A binder for this STAS domain-containing protein from Amycolatopsis faced a mixed chemical problem. The site combined helices rich in aliphatic side chains with a loop near the N terminus, and polar groups lay among the hydrophobic ones. Covering such a surface meant burying carbon while finding partners for the polar atoms that lost their water. All structures and changes in binding described here came from a computer model that assessed predicted interfaces, and none was measured.

Target sequence: MVPQPRSADHPLTGWPTAGGHMSLRVHSPAAGTLLVEVTGEIDLGTARRLDRVLQDRVHPELAELVIDLDRVTFFSVAGLNSLLRAQLLADSAGAHLTVDAGRSQAVRRLFTLLPTDFDSVANVRPVP

Starting design, a 63-residue minibinder: MSEEVKKLLEKLIEESPINKLLVEIFIKKYGEEEADKIILENMKKYDGEEIMDIILYFIQLKN

Structure prediction before any mutation:
Amino acid sequence: MVPQPRSADHPLTGWPTAGGHMSLRVHSPAAGTLLVEVTGEIDLGTARRLDRVLQDRVHPELAELVIDLDRVTFFSVAGLNSLLRAQLLADSAGAHLTVDAGRSQAVRRLFTLLPTDFDSVANVRPVP
Amino acid sequence: MSEEVKKLLEKLIEESPINKLLVEIFIKKYGEEEADKIILENMKKYDGEEIMDIILYFIQLKN
């Protein structure tokens, strides 16, 4: 593998920095299940919107939270931190979180590189 | 590792367990010497949040 430190591509070329496009579809396919379908780019700004939707919808009687990332085209560190917060929120509600990468290459590449699943990361208390 | 990079990475690690995980993966992949060079070059152009995305970029590069 040859790195590209001085090529036409910079490390962040093509990366959204903020204000990417994201849409959410939220529904309940079964009693006690909340499904959140994410389309587009998860960056700092859009991750905040995802956080807000989850905070508004996750409640103590929820049994399962599913975050479907099938149509995600970009996934930043802000996105990872948003999923950690979703895990903590689900834990506090007594719900089981499932994060589904679906066909998203952006998400699949990341998940194949990580040594642990998302639950392992969530076992560490976040620093405010 | 240079003191400037060490201070930046320690700050980023303290901010989030996700940041800690990514920094650890990055250093394991590249070693301290190469990781230092990468961060030194980029910290003059980018802030801490962007540095974390740079780290993620380098983690994802194919070997």
């Amino acid at each position: 593998m040859v790195p590209q430190p001085r090529s036409a591509d910079h490390p962040l070329t093509g990366w959204p920095t903020a204000g990417g496009h994201m849409s959410l579809r939220v529904h309940s396919p079964a009693a006690g299940t909340l499904l959140v379908e994410v389309t587009g780019e998860i960056d700092l700004g859009t991750a905040r919107r995802l956080d807000r939707v989850l905070q508004d919808r996750v409640h103590p009687e929820l049994a399962e939270l599913v975050i479907d990332l099938d149509r995600v085209t970009f996934f930043s560190v802000a996105g990872l931190n948003s999923l950690l917060r979703a895990q903590l929120l689900a834990d506090s509600a007594g719900a089981h979180l499932t994060v589904d990468a679906g066909r998203s290459q952006a998400v699949r590449r990341l998940f194949t590189l990580l040594p642990t699943d998302f639950d392992s990361v969530a076992n560490v208390r976040p620093v405010p | 590792m240079s003191e400037e990079v060490k201070k930046l990475l320690e700050k980023l690690i303290e901010e989030s367990p996700i940041n800690k995980l990514l920094v650890e993966i990055f250093i394991k992949k590249y070693g301290e010497e190469e990781a230092d060079k990468i961060i030194l070059e980029n910290m003059k152009k980018y802030d801490g949040e962007e540095i974390m995305d740079i780290i993620l970029y380098f983690i994802q590069l194919k070997n």

The starting design presented two helices. On helix 2, binder Pro17, Ile18, Leu21 and Leu22 lay against a patch that included target Val77, Leu80, Leu84 and Pro115, while the preceding Ser16 hydrogen-bonded to target Asn81. Helix 4 reached from target Val77 and Leu113 across to Pro11, Leu12 and Trp15 in the N-terminal loop. Each round was built on the baseline, meaning the best design so far, and compared with it.

Round 1 made the change p.Ile54Val in helix 4, where the isoleucine had rested on target Leu12. The predicted effect was positive. Valine kept Leu12 and added target Pro11. Elsewhere, binder Asn19 gained a hydrogen bond to target Asn81, binder Lys45 gained one to the backbone of target Asp9, and binder Asp53 replaced Glu50 against Leu12. Removing a methyl group while keeping the branched hydrophobic shape probably let the loop settle closer. This variant became the baseline.

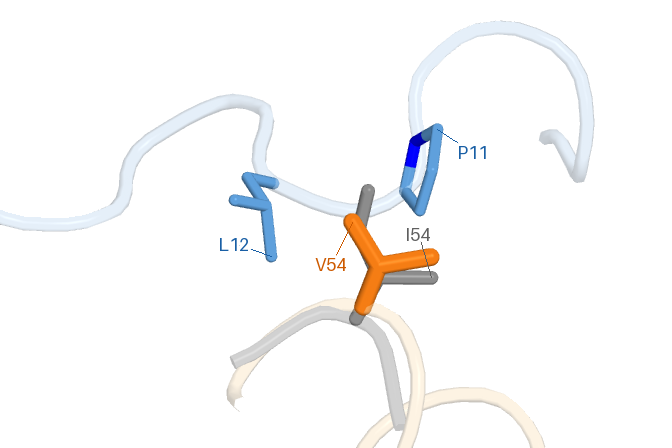
The change p.Ile54Val beside target Pro11 and Leu12, with the old side chain gray, the new one orange and target residues blue. The close-ups each come from a single predicted structure, whose polar contacts are dashed; the text goes by what most predictions agree on, which may be fewer bonds.

Round 2 combined p.Glu49Arg, p.Leu56Lys and p.Tyr57Arg, all in helix 4. The glutamate had lain against target Leu44, the leucine against Ser76, Val77 and Leu110, and the tyrosine against Ala8 and Pro11. Predicted affinity was much lower, and the model could not place the binder with confidence. Bringing positive charges onto largely nonpolar partners would plausibly carry a heavy desolvation cost, although no single change could be blamed.

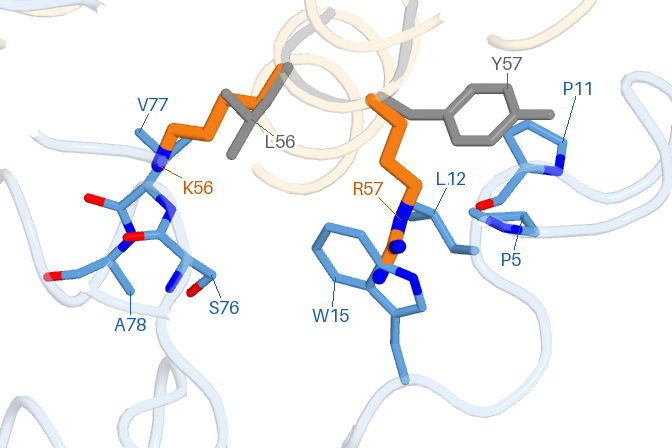
The changes p.Leu56Lys and p.Tyr57Arg, laid onto the earlier design's pose, with target Pro11, Trp15, Ser76 and Val77.

In round 3 the changes were p.Tyr46Arg, p.Glu50Leu and p.Asp53Ser. Binder Tyr46, in a loop, had covered target Pro11 and Leu12, and Glu50 had only grazed Leu12. Asp53 had touched target Leu12 and Trp15 and hydrogen-bonded to the backbone of Val77. The predicted effect was strongly negative, with no reliable binding mode. Serine may have been too short to reach that backbone, and arginine may have been a poor cover for the loop, but the combination left both ideas unproven.

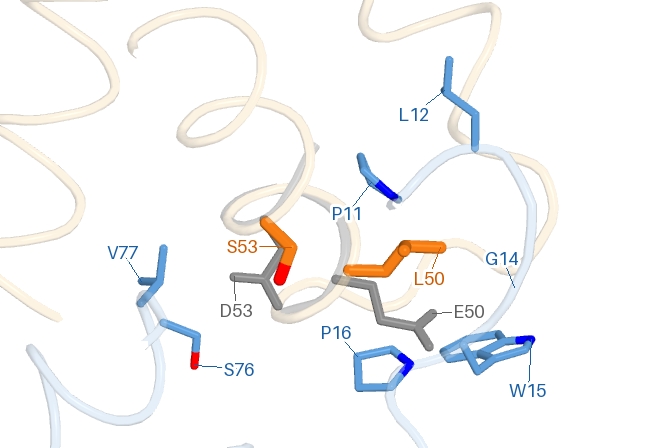
The changes p.Asp53Ser and p.Glu50Leu near target Leu12, Trp15, Ser76 and Val77.

Round 4 tested p.Leu56Ile alone, at the helix 4 position that contacted target Ser76, Val77 and Leu110. This isomer gave lower predicted affinity. It held Val77 and Leu110 but lost Ser76, and a new contact between binder Leu22 and target Leu113 did not compensate. Since hydrophobicity hardly changed, shape was the likely cause: isoleucine branches nearer the backbone and fills the space differently.

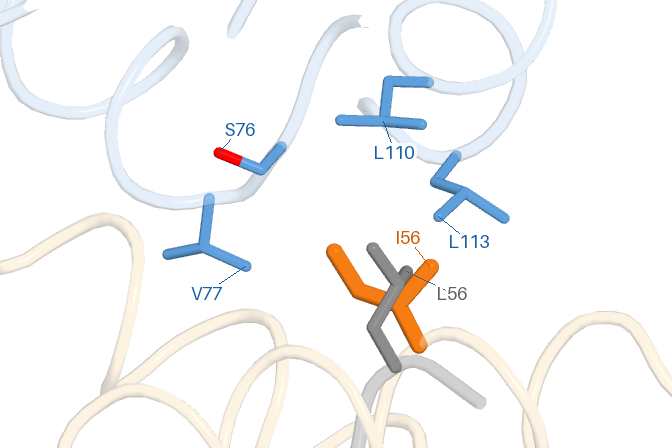
The change p.Leu56Ile among target Ser76, Val77, Leu110 and Leu113.

Round 5 brought together p.Ile18Glu, p.Glu49Leu and p.Phe58Lys. Binder Ile18 had sat among target Leu80, Leu84 and Val121, while Glu49 had touched Leu44 and Phe58 had lain on Pro11. Predicted affinity fell steeply, and no dependable pose emerged. A carboxylate among those aliphatic side chains was an obvious suspect, though the lysine also put a charge where a ring had met proline, and the individual effects could not be separated.

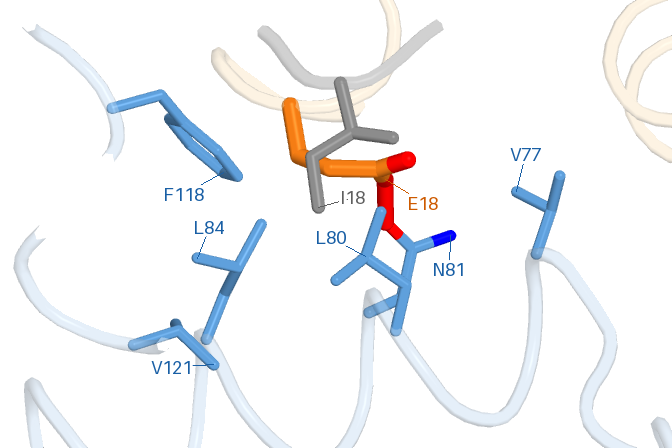
The change p.Ile18Glu with target Leu80, Asn81, Leu84 and Val121.

Round 6 introduced p.Ile25Met in helix 2, where isoleucine had just brushed target Leu113. The predicted effect was essentially neutral. The longer methionine made fuller contact with Leu113, but binder Leu21 lost its contact with target Leu114. One peripheral contact seemed to have been traded for another, and the baseline kept Ile25.

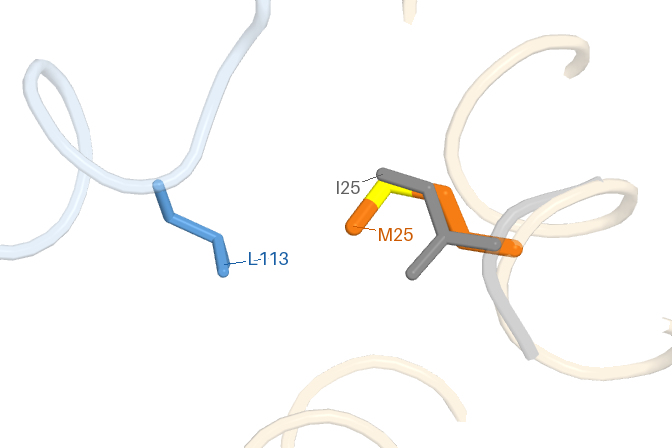
The change p.Ile25Met next to target Leu113.

Round 7 returned to binder position 18 with p.Ile18Ser, replacing the side chain that had nestled against target Leu80, Leu84 and Val121. On its own, this change had a large negative predicted effect and left the binder's placement uncertain. A small hydroxyl-bearing residue presumably left the hydrophobic patch uncovered. The result suggested that losing nonpolar bulk here was damaging even without adding a charge.

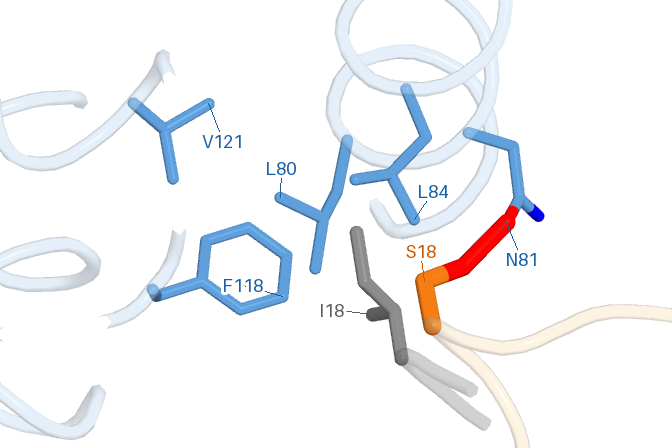
The change p.Ile18Ser facing target Leu80, Leu84, Phe118 and Val121.

In round 8, p.Ser16Leu altered the loop residue just before helix 2, whose hydrogen-bond partner had been target Asn81. Predicted affinity was far lower, and the model found no convincing arrangement for the complex. Leucine has no side-chain donor or acceptor and needs more room. A serine in this position can also cap the start of a helix, so the damage could have involved the binder's local structure as well as the interface.

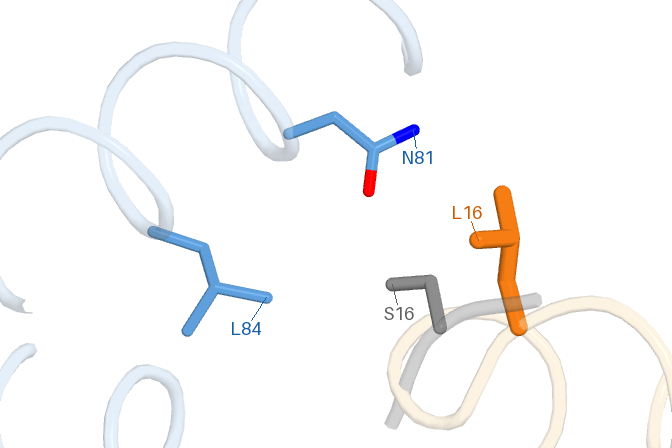
The change p.Ser16Leu near target Asn81 and Leu84.

Round 9 made p.Tyr46Met, exchanging the binder loop residue that had lain over target Pro11 and Leu12. Here the predicted effect was negative. Methionine made no lasting contact with the target, and the pose shifted. Binder Lys45 lost its hydrogen bond to the target Asp9 backbone, and both Asp53 and Val54 came away from Leu12. The tyrosine had apparently steadied the target's loop for its neighbors in a way that a flexible chain could not.

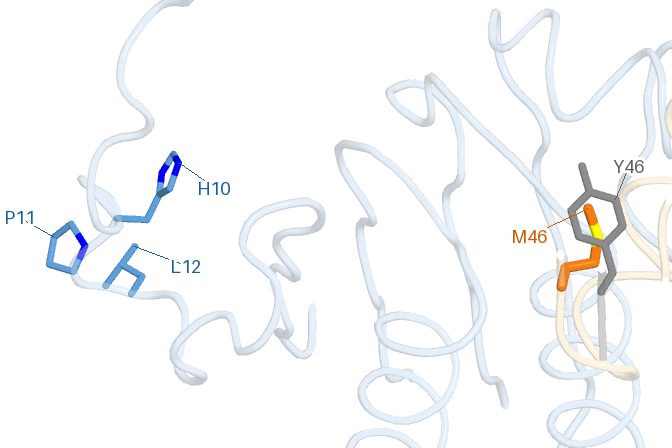
The change p.Tyr46Met beside target His10, Pro11 and Leu12.

Round 10 examined p.Tyr57His in helix 4, where the tyrosine had contacted target Ala8 and Pro11. Predicted affinity stayed about level. Histidine retained Pro11 and gave up Ala8, which suggested that a smaller ring could supply the useful packing against proline. Tyr57 remained in the baseline.

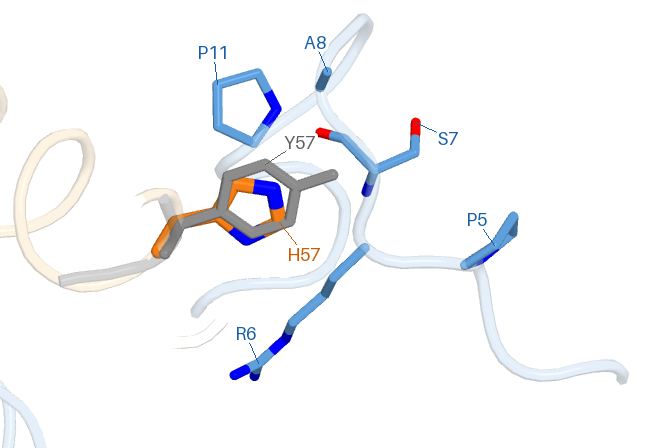
The change p.Tyr57His along the target loop from Pro5 to Ala8, with Pro11.

Round 11 combined p.Leu22Asp, p.Tyr46Phe and p.Tyr57Arg. Binder Leu22 had rested on target Val77, Tyr46 on Pro11 and Leu12, and Tyr57 on Ala8 and Pro11. The predicted effect was markedly negative, and the binder adopted a different pose. Asp22 formed a salt bridge with target Arg109, and Phe46 met target Ala18. Arg57 lay against target Pro16 and Phe74 and paired with Glu41 and Asp43. The new charges had found partners, but seemingly at the expense of the original hydrophobic fit. With everything displaced, the round said little about phenylalanine itself.

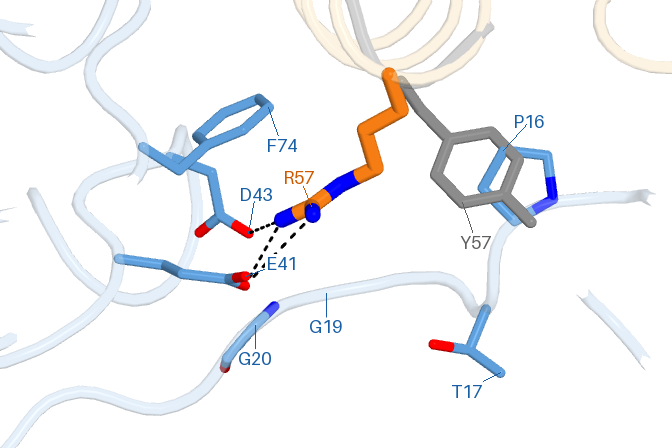
The change p.Tyr57Arg, with the old binder laid onto the new pose, near target Pro16, Glu41, Asp43 and Phe74.

Round 12 comprised p.Pro17Val, p.Glu49Val and p.Asp53Leu. Binder Pro17 had touched target Leu84, Glu49 had touched Leu44, and Asp53 had bonded to the Val77 backbone beside Leu12 and Trp15. Predicted affinity dropped sharply, and the complex could not be modelled with assurance. Leucine at position 53 could not accept the backbone hydrogen bond, which offered one explanation. Losing the rigid proline or the other carboxylate might also have contributed.

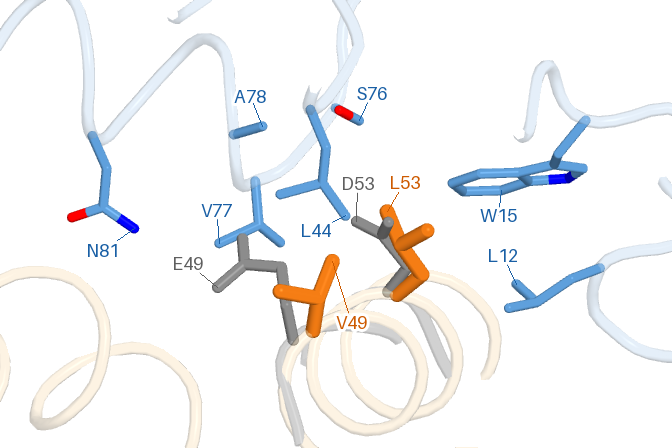
The changes p.Asp53Leu and p.Glu49Val, laid onto the earlier design's pose, with target Trp15, Leu44, Ser76 and Val77.

Round 13 changed helix 2 with p.Ile18His, p.Asn19Tyr and p.Leu22Trp. The isoleucine had contacted target Leu80, Leu84 and Val121, the asparagine had hydrogen-bonded to Asn81, and the leucine had covered Val77. The result was a large negative predicted effect and no trustworthy pose. The rings may together have crowded a closely fitted face, and the polar histidine was a doubtful match for the aliphatic patch.

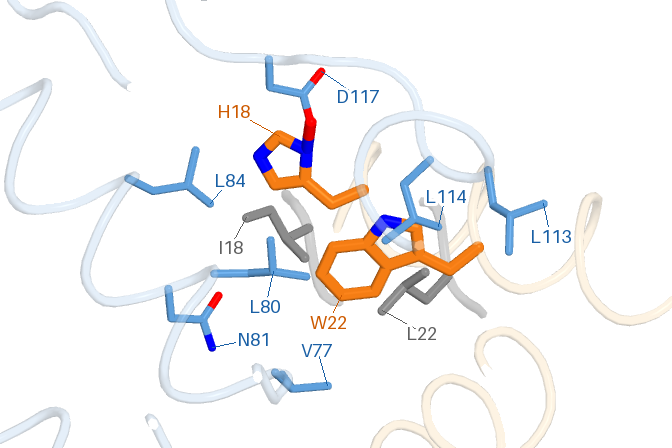
The changes p.Ile18His and p.Leu22Trp opposite target Val77, Leu80, Asn81 and Leu84.

Round 14 tried p.Ile59Phe near the end of helix 4, where isoleucine had leaned on target Leu113. Predicted affinity was lower. Phenylalanine touched the same leucine, so the contacts did not explain the loss. The larger ring may simply have fitted less comfortably.

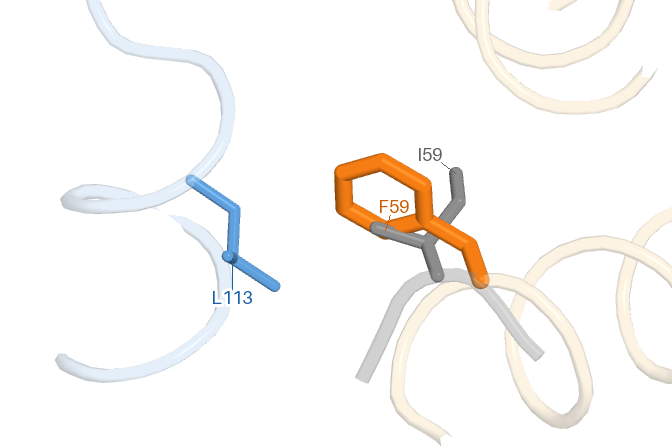
The change p.Ile59Phe against target Leu113.

Round 15 made p.Leu61Pro in the binder's C-terminal tail, where leucine had no persistent target partner. The predicted effect was negligible. Proline picked up contacts with target Arg109 and Leu113, but these apparently added little at the edge of the interface, and the change was not kept.

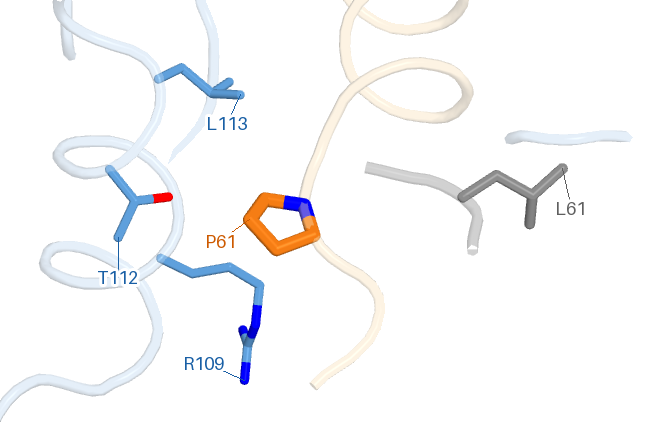
The change p.Leu61Pro, with the old binder laid onto the new pose, near target Arg109, Thr112 and Leu113.

Round 16 joined p.Ile18Val, p.Leu21Ile and p.Asp53Glu. Binder Ile18 had contacted target Leu80, Leu84 and Val121, and Leu21 had contacted Leu114 and Pro115. Asp53 had lain by Leu12 and Trp15 while bonding to the Val77 backbone. Predicted affinity was higher, and all three changes entered the baseline. Val18 kept target Leu80 and Leu84 and exchanged Val121 for Asn81, while Ile21 kept Pro115 and exchanged Leu114 for Phe118. Glu53 left Leu12 and Trp15, packed against Val77, and hydrogen-bonded to Ser76 and the backbones of Val77 and Ala78. Binder Lys45 lost its bond to target Asp9. The extra methylene plausibly carried the carboxylate nearer the backbone amides at the start of the target helix, although none of these changes was tested alone.

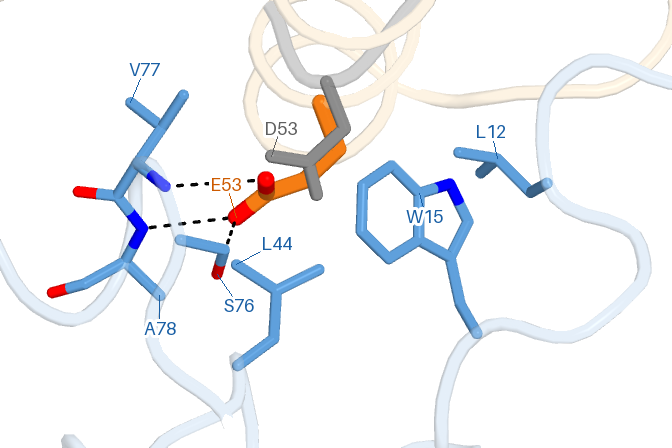
The change p.Asp53Glu with target Leu12, Trp15, Ser76, Val77 and Ala78.

That variant was the best overall, carrying p.Ile18Val, p.Leu21Ile, p.Asp53Glu and p.Ile54Val. Its predicted affinity was much higher than that of the starting design, and its interface was modelled with confidence.

Final design: MSEEVKKLLEKLIEESPVNKILVEIFIKKYGEEEADKIILENMKKYDGEEIMEVILYFIQLKN

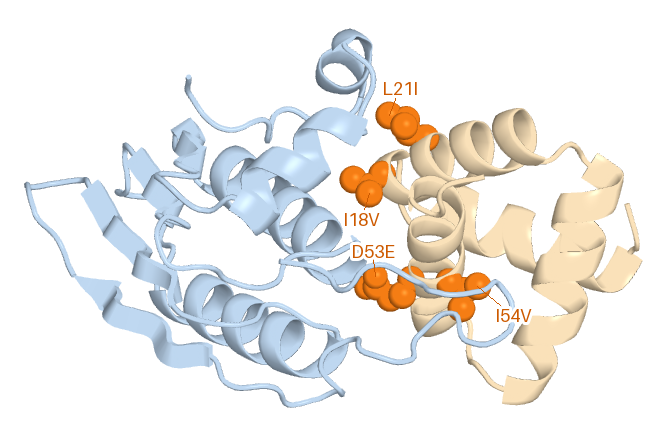
The whole final complex, with the target pale blue, the binder pale orange and the side chains that differ from the start as orange spheres.

Taken together, the predictions favored compact aliphatic residues on the target's helices and well-placed polar groups beside them. Binder position 18 needed a hydrophobe such as valine or isoleucine against target Leu80 and Leu84, and leucine suited position 56 against Val77 and Leu110. Target Asn81 was served by binder Ser16 and Asn19. The backbone of target Val77 and Ala78 was matched by a carboxylate at position 53, glutamate in the best design. The loop around target Pro11 and Leu12 favored tyrosine at binder position 46 and valine at 54, and accepted tyrosine or histidine at 57. Binder Glu49, which ended in a salt bridge with target Arg48, was replaced only in combinations, so its importance remained uncertain. The predictions argued against charges on the hydrophobic contacts, bulk at positions 16 and 59, stripping polar anchors of their hydrogen-bonding groups, and relying on extra contacts at the rim.